The surface this nanobody covers is a patch of β-strands and nearby loops on a DUF317 domain-containing protein from Geodermatophilus. It mixes aromatic and aliphatic side chains with positively charged arginines.

Target sequence: MTSWWRRYDEPRQVEVRHDDGRWIPGLASGWTFAEGGWRCHVTYTAAVGSTFLRAVDPDHVREIAPRSARCGAP

Starting nanobody: QVQLVESGGGLAKPGGSLRLSCVATGTIFDIYAMGWYRQAPGKDRELVAEIQSGGRTNYADSVKGRFTISRDDAKNAVYLQMSDLKSEDTAVYYCNILLIRRGSGYDDLYDYWGQGTRVTVSS

Computed backbone of the complex, before any changes:
Amino acid sequence: MTSWWRRYDEPRQVEVRHDDGRWIPGLASGWTFAEGGWRCHVTYTAAVGSTFLRAVDPDHVREIAPRSARCGAP
Amino acid sequence: QVQLVESGGGLAKPGGSLRLSCVATGTIFDIYAMGWYRQAPGKDRELVAEIQSGGRTNYADSVKGRFTISRDDAKNAVYLQMSDLKSEDTAVYYCNILLIRRGSGYDDLYDYWGQGTRVTVSS
Repeated sequence: MTSWWRRYDEPRQVEVRHDDGRWIPGLASGWTFAEGGWRCHVTYTAAVGSTFLRAVDPDHVREIAPRSARCGAP
Repeated sequence: QVQLVESGGGLAKPGGSLRLSCVATGTIFDIYAMGWYRQAPGKDRELVAEIQSGGRTNYADSVKGRFTISRDDAKNAVYLQMSDLKSEDTAVYYCNILLIRRGSGYDDLYDYWGQGTRVTVSS
């Protein structure tokens, strides 16, 4: 199975849904396409000393929108 | 724990060649990607080349056609063949390995970095 990486030129600010259901601010570095669809590469800190580097499903990441704007997945 | 050992850096003249090597040892589970990054003094670390577990490669525009990344799965090694070297290639080159543990809804990624090997291109 072939994987694709699509890296952003600069990290994007996002919220990531953590294991406990919270949406936590983090940084997205890009996307990969693999078996089962697209996954977003994110880093975020859920608590002091608990920083995660993960590839997450699109519904576990969202861009931080300033107002009424609705941003889709990339 | 994973340890990366880099070698092959040094001094080269413009137009010359160097081959960087990096060997990963320790608890090596599923490898997601391997790569080379570089950092010149006063600048941010930048991607030079990467190779994914499926064999696909990606190169910075500044090195395309001059550098070639390759890997040896039996040794958990990654190589960077650098040709037609230029003064702007002067930097500390870092090996990177990205491991993956597949999960439900997300995958955990684990990045490991070498200590770096200096490449200097000067007349």

Residues are numbered sequentially along each chain, not by an antibody scheme. Every structure and outcome here is a model's prediction, untested by experiment. Each variant is made from, and compared with, the parent, meaning the best design so far.

Q: The binder's Glu50, in CDR2, forms a salt bridge with target Arg7. In the model, does E50W tighten or loosen the complex?

A: It loosens the modelled complex, and the parent stays. The variant has no reliable pose, probably because tryptophan removes the charge that pairs with Arg7 and adds considerable bulk.

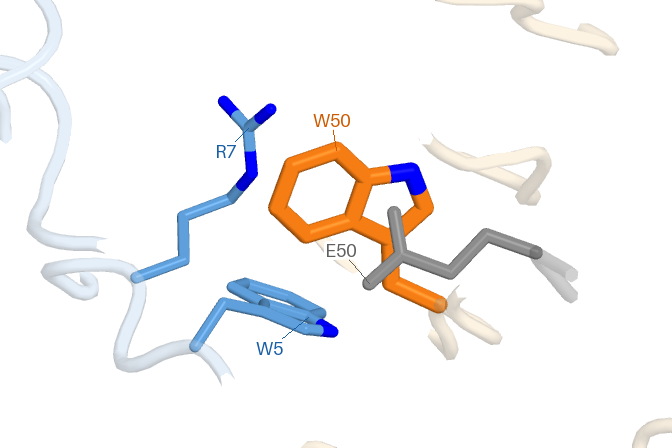
E50W beside target Trp5 and Arg7, with the old side chain gray, the new one orange and target residues blue. The close-ups each come from a single predicted structure, whose polar contacts are dashed; a bond that most other predictions lack is treated as absent in the text.

Q: Tyr32 in CDR1 packs against target Trp5, Thr32 and His41, hydrogen-bonding to the latter two, while Gly105 in CDR3 grazes target Arg39 and Asp57. Would Y32L/G105S bind less well than the parent?

A: No, it is predicted to bind far better and becomes the parent. Leu32 keeps only the Trp5 contact, and Ser105 remains peripheral. Elsewhere, the backbones of binder Gly103 and Ser104 gain hydrogen bonds to target Arg39, and Asp107 settles against target Ala55, though Asp108 loses its salt bridge to target Arg54. CDR3 may be better seated, but neither substitution can be credited alone.

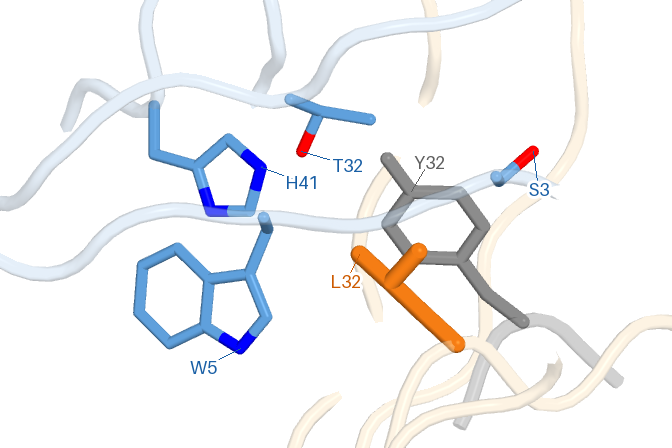
Y32L with target Ser3, Trp5, Thr32 and His41.

Q: Gln52 in CDR2 lies against target Trp5 and hydrogen-bonds to its backbone. Tyr106 in CDR3 rests on target Arg54 and Val56, hydrogen-bonding to the arginine. What is the effect of Q52E/Y106E on predicted binding?

A: Strongly negative, so both are dropped. No dependable pose emerges. Glutamate lacks both glutamine's hydrogen-bond donor and tyrosine's ring, and either loss could be responsible.

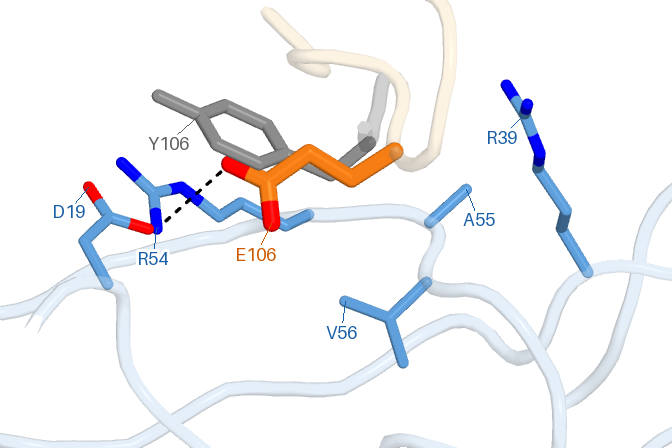
Y106E with target Asp19, Arg39, Arg54, Ala55 and Val56.

Q: Asp30 in CDR1 has no lasting contact with the target. Does D30E tighten or loosen the modelled complex?

A: Neither appreciably, and the parent stays. Glu30 also finds no steady partner, which may explain the indifference, although binder Leu32 loses its packing on target Trp5.

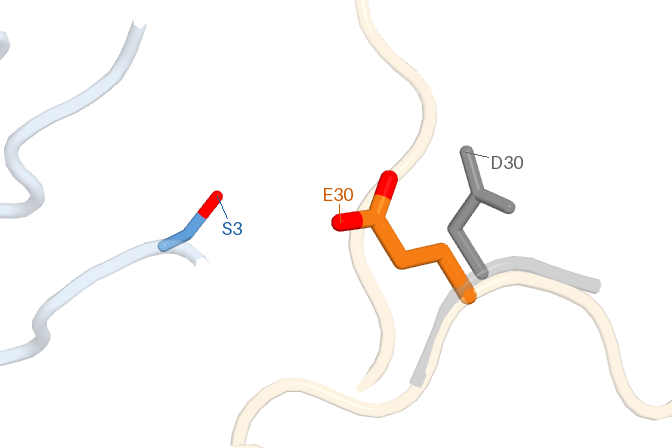
D30E with target Ser3.

Q: The binder's Tyr106 offers target Arg54 a hydrogen bond and packs on both it and Val56. Would Y106F bind less well than the parent?

A: No, it is predicted to bind about as well, and tyrosine is retained. Phenylalanine keeps both packing contacts without the hydrogen bond, suggesting that the hydroxyl adds little.

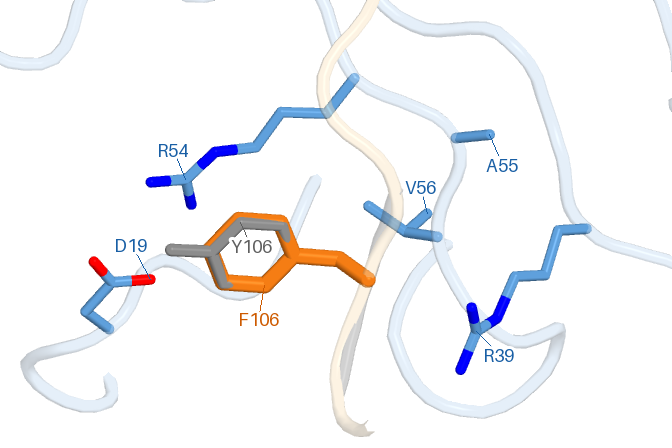
Y106F with target Asp19, Arg39, Arg54, Ala55 and Val56.

Q: In CDR3, Asp107 packs against target Arg39 and Ala55, with a salt bridge to the former and a backbone hydrogen bond to the latter. Leu109 packs on target His41, Leu53 and Arg54 and pairs with Leu53's backbone. How does D107Y/L109Q affect predicted binding?

A: Very negatively, and the parent stands. The model cannot place this variant with confidence. Removing a charge pair and making a greasy contact polar are both plausible causes.

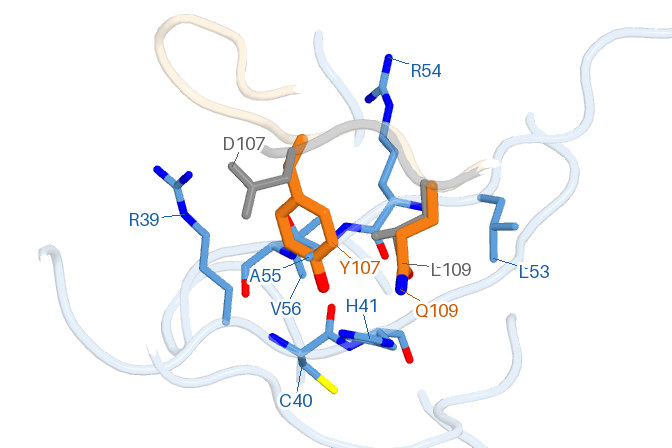
L109Q and D107Y, laid onto the parent's pose, with target Arg39, Cys40, His41, Leu53, Arg54, Ala55 and Val56.

Q: With the binder's Tyr106 lying over target Arg54 and Val56 and hydrogen-bonded to Arg54, does Y106L tighten or loosen the modelled complex?

A: It loosens it and is discarded. Leucine touches Arg54 but misses Val56. Binder Asp108 regains its salt bridge to Arg54, while Leu32 slips off target Trp5. Since phenylalanine is tolerated, a flat aromatic ring probably suits this spot, as such rings often stack well on arginine.

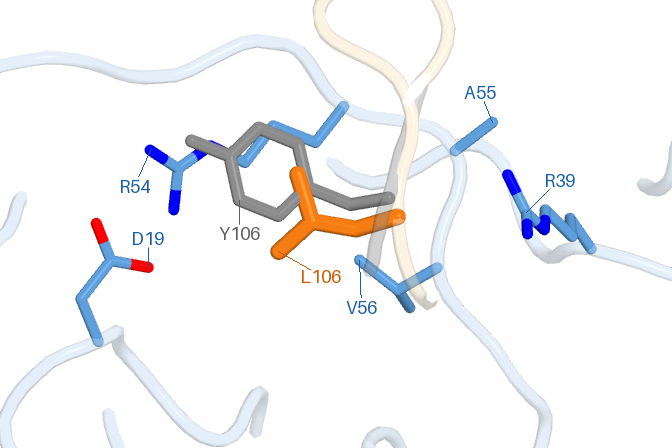
Y106L with target Asp19, Arg39, Arg54, Ala55 and Val56.

Q: The binder's Leu109 nestles against target His41, Leu53 and Arg54, its backbone bonded to Leu53. Would L109R bind less well than the parent?

A: Yes, far less well in the prediction, so leucine stays. No credible pose is found. A long, positive side chain likely fits poorly against a leucine and beside another arginine.

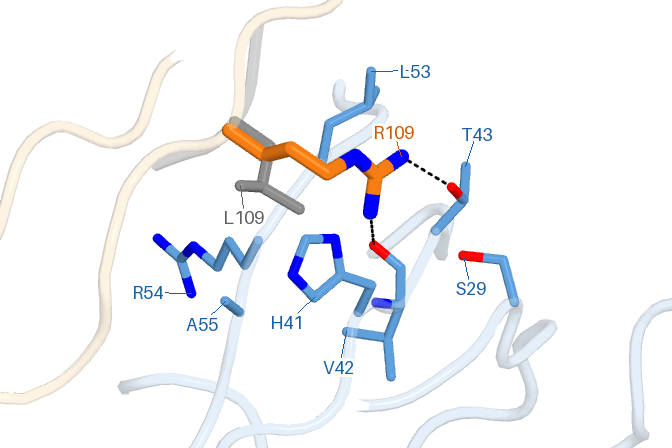
L109R with target Ser29, His41, Val42, Thr43, Leu53, Arg54 and Ala55.

Q: Leu98 in CDR3 packs against target Trp5. What is the effect of L98Y on predicted binding?

A: Positive, and this variant becomes the parent. Tyr98 keeps Trp5 and also reaches target His41, both packing and hydrogen-bonding there. That longer reach seems to outweigh two losses: binder Tyr37's hydrogen bond to target Arg7 and binder Arg56's packing on target Trp4.

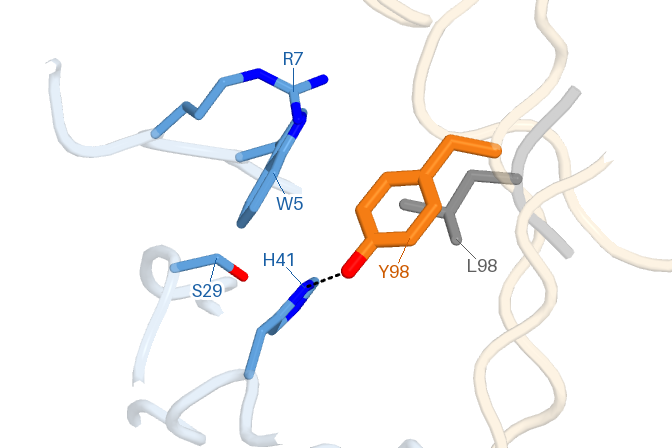
L98Y with target Trp5, Arg7, Ser29 and His41.

Q: Ser104 in CDR3 hydrogen-bonds through its backbone to target Arg39. Does S104G tighten or loosen the modelled complex?

A: It loosens it greatly, and serine is kept. Gly104 still makes that bond, but neighbouring Gly103 loses its own to Arg39. Binder Leu32 also loses a contact with target Thr32, while Arg56 returns to target Trp4. Glycine may leave the loop too flexible to hold its shape.

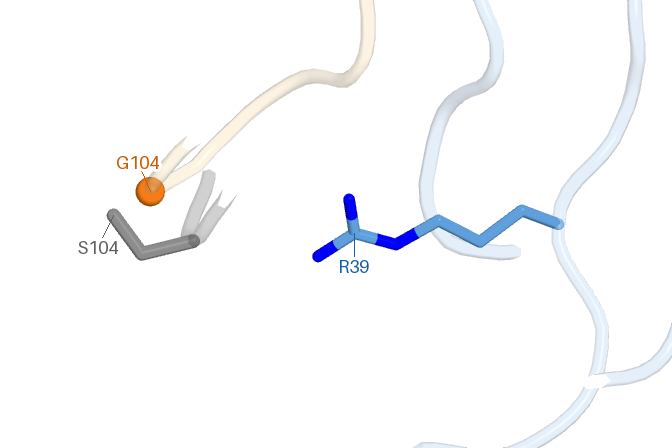
S104G with target Arg39.

Q: The binder's Leu109 now packs on target His41, Leu53, Arg54 and Ala55, and still pairs with Leu53's backbone. Would L109V bind less well than the parent?

A: Yes, it is predicted to bind less well and is set aside. Valine preserves every contact except the one with His41. Being nonpolar is apparently not enough, and leucine's length and shape seem to matter.

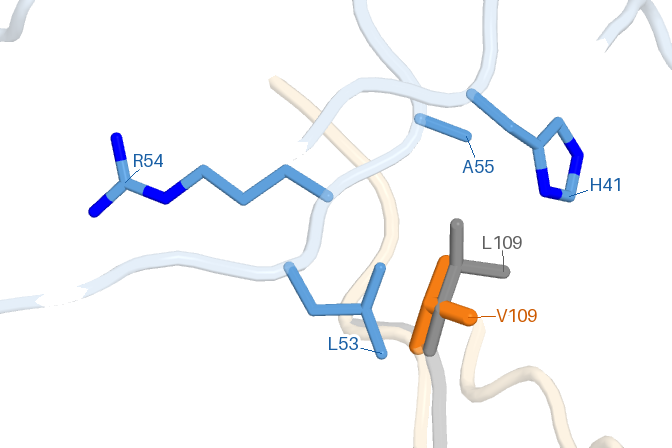
L109V with target His41, Leu53, Arg54 and Ala55.

Q: Leu32 in CDR1 sits against target Trp5 and Thr32. What is the effect of L32I on predicted binding?

A: Positive, making this the new parent. Isoleucine touches the same two residues, so the contacts do not explain the gain. Its branching nearer the backbone may give a snugger fit.

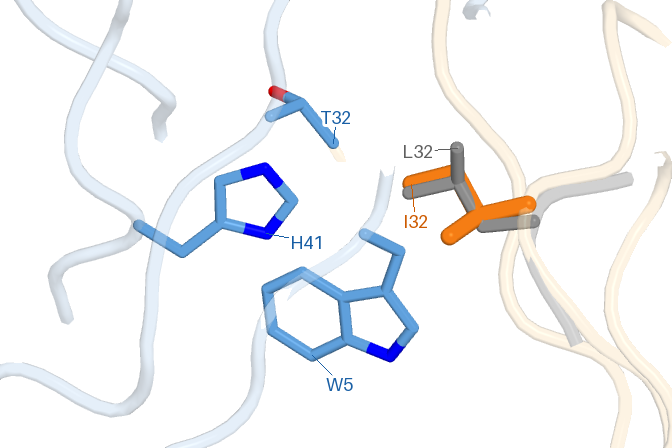
L32I with target Trp5, Thr32 and His41.

Q: In CDR3, Asp108 only brushes target Leu53, while Leu109 pairs with that residue's backbone and packs on it, His41, Arg54 and Ala55. Does D108E/L109I tighten or loosen the modelled complex?

A: It loosens it, and neither is adopted. Both new residues keep the old contacts, and binder Tyr106 even regains target Val56, so the cause is not evident. Isoleucine, branched like valine, may fit less well here, but the glutamate could also be responsible.

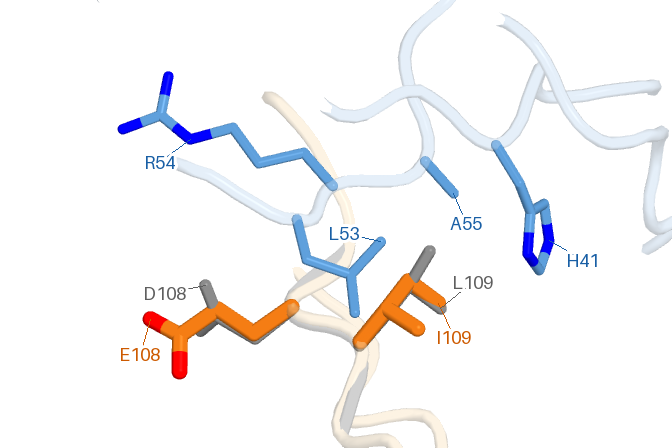
L109I and D108E with target His41, Leu53, Arg54 and Ala55.

Q: The binder's Ser104 has a backbone hydrogen bond to target Arg39, and Tyr106 packs on and hydrogen-bonds to target Arg54. Would S104D/Y106I bind less well than the parent?

A: Yes, it is expected to bind far less well, and the parent remains. Asp104 keeps the backbone bond but forms no salt bridge, and Ile106 touches Arg54 without hydrogen-bonding. Losing the ring may hurt, as it seems to with leucine, though the two effects cannot be separated.

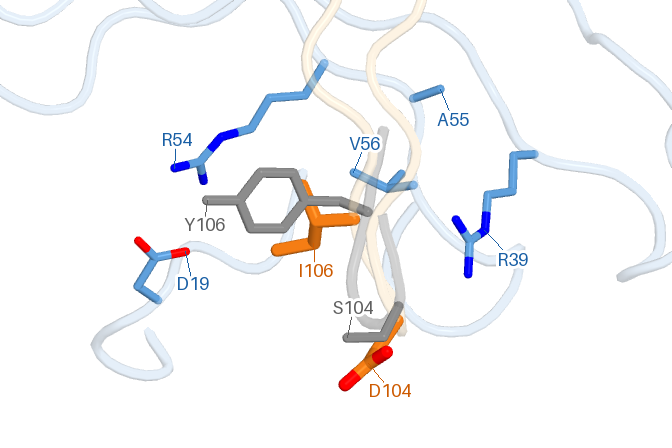
Y106I and S104D with target Asp19, Arg39, Arg54, Ala55 and Val56.

Q: Ala33 in CDR1 makes only glancing contact with target Trp5, and Asn58 in CDR2 has no steady partner. What is the effect of A33T/N58D on predicted binding?

A: Neutral, so the parent is kept. Thr33 stays marginal. Asp58 gains a salt bridge to target Arg7, but binder Gln52 loses its hydrogen bond to the backbone of target Trp5, and the two changes may cancel.

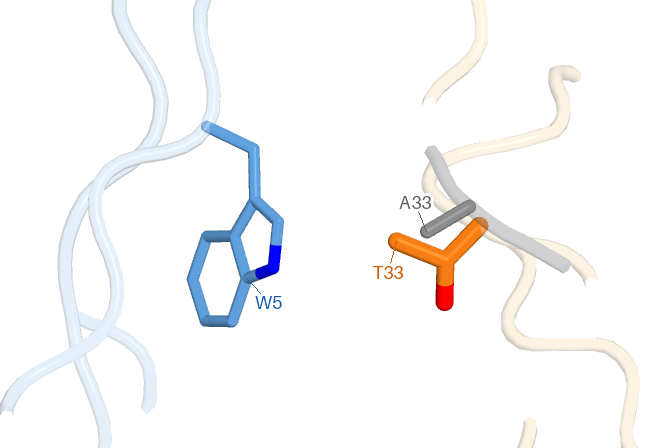
A33T with target Trp5.

Q: In the current parent, CDR1's Asp30 still makes no stable target contact. Does D30E tighten or loosen this modelled complex?

A: Neither to any clear degree, and aspartate stays. Glu30 merely skims target Met1 and Thr2, probably too lightly to matter.

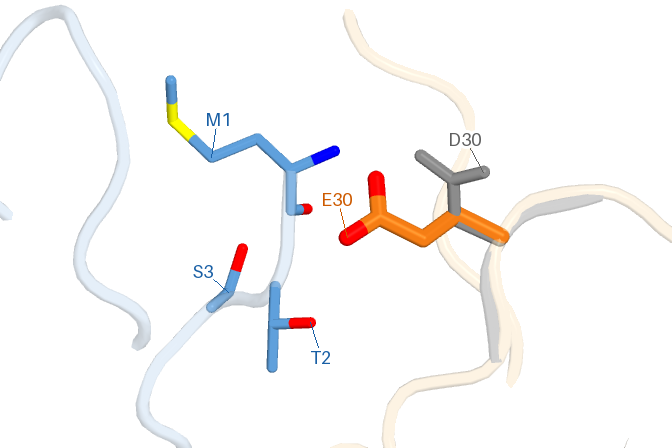
D30E with target Met1, Thr2 and Ser3.

Q: Which design comes out best overall?

A: The one carrying Y32I/L98Y/G105S. It has a confidently modelled interface and is predicted to bind far better than the starting nanobody.

Its sequence: QVQLVESGGGLAKPGGSLRLSCVATGTIFDIIAMGWYRQAPGKDRELVAEIQSGGRTNYADSVKGRFTISRDDAKNAVYLQMSDLKSEDTAVYYCNIYLIRRGSSYDDLYDYWGQGTRVTVSS

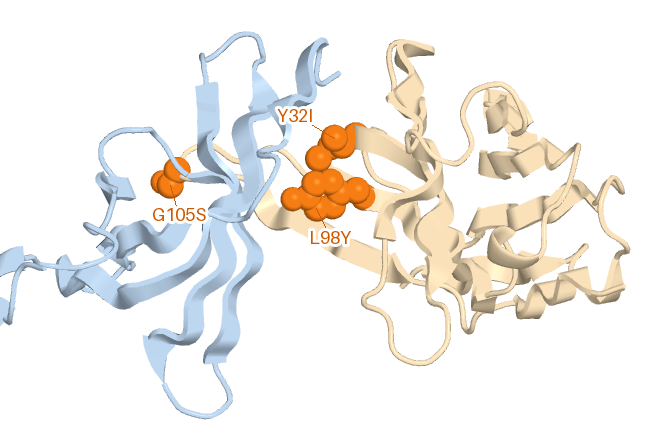
The whole final complex, with the target pale blue, the binder pale orange and side chains that differ from the start as orange spheres.

Q: What does this target want from a binder?

A: Around target Trp5, the predictions favor isoleucine at binder position 32 and a tyrosine at 98 that also reaches target His41. Nearby, they favor keeping Glu50 paired with target Arg7. Binder Gln52 and Arg56 hydrogen-bond to Trp5's backbone, though neither is varied alone.

Along CDR3, they favor serine over glycine at 104, where the loop's backbone holds target Arg39, and an aromatic ring at 106 against target Arg54. They also favor leucine at 109, packed among target His41, Leu53, Arg54 and Ala55. Asp107, with its salt bridge to Arg39 and backbone bond to Ala55, and Ser105 both look worth keeping, although each is only changed alongside another residue.

The predictions argue against tryptophan at 50, an aliphatic residue at 106, and a positive or shorter side chain at 109. Lengthening the acid at peripheral position 30 offers nothing, and adding acids near the target's arginines is no guarantee of better predicted binding.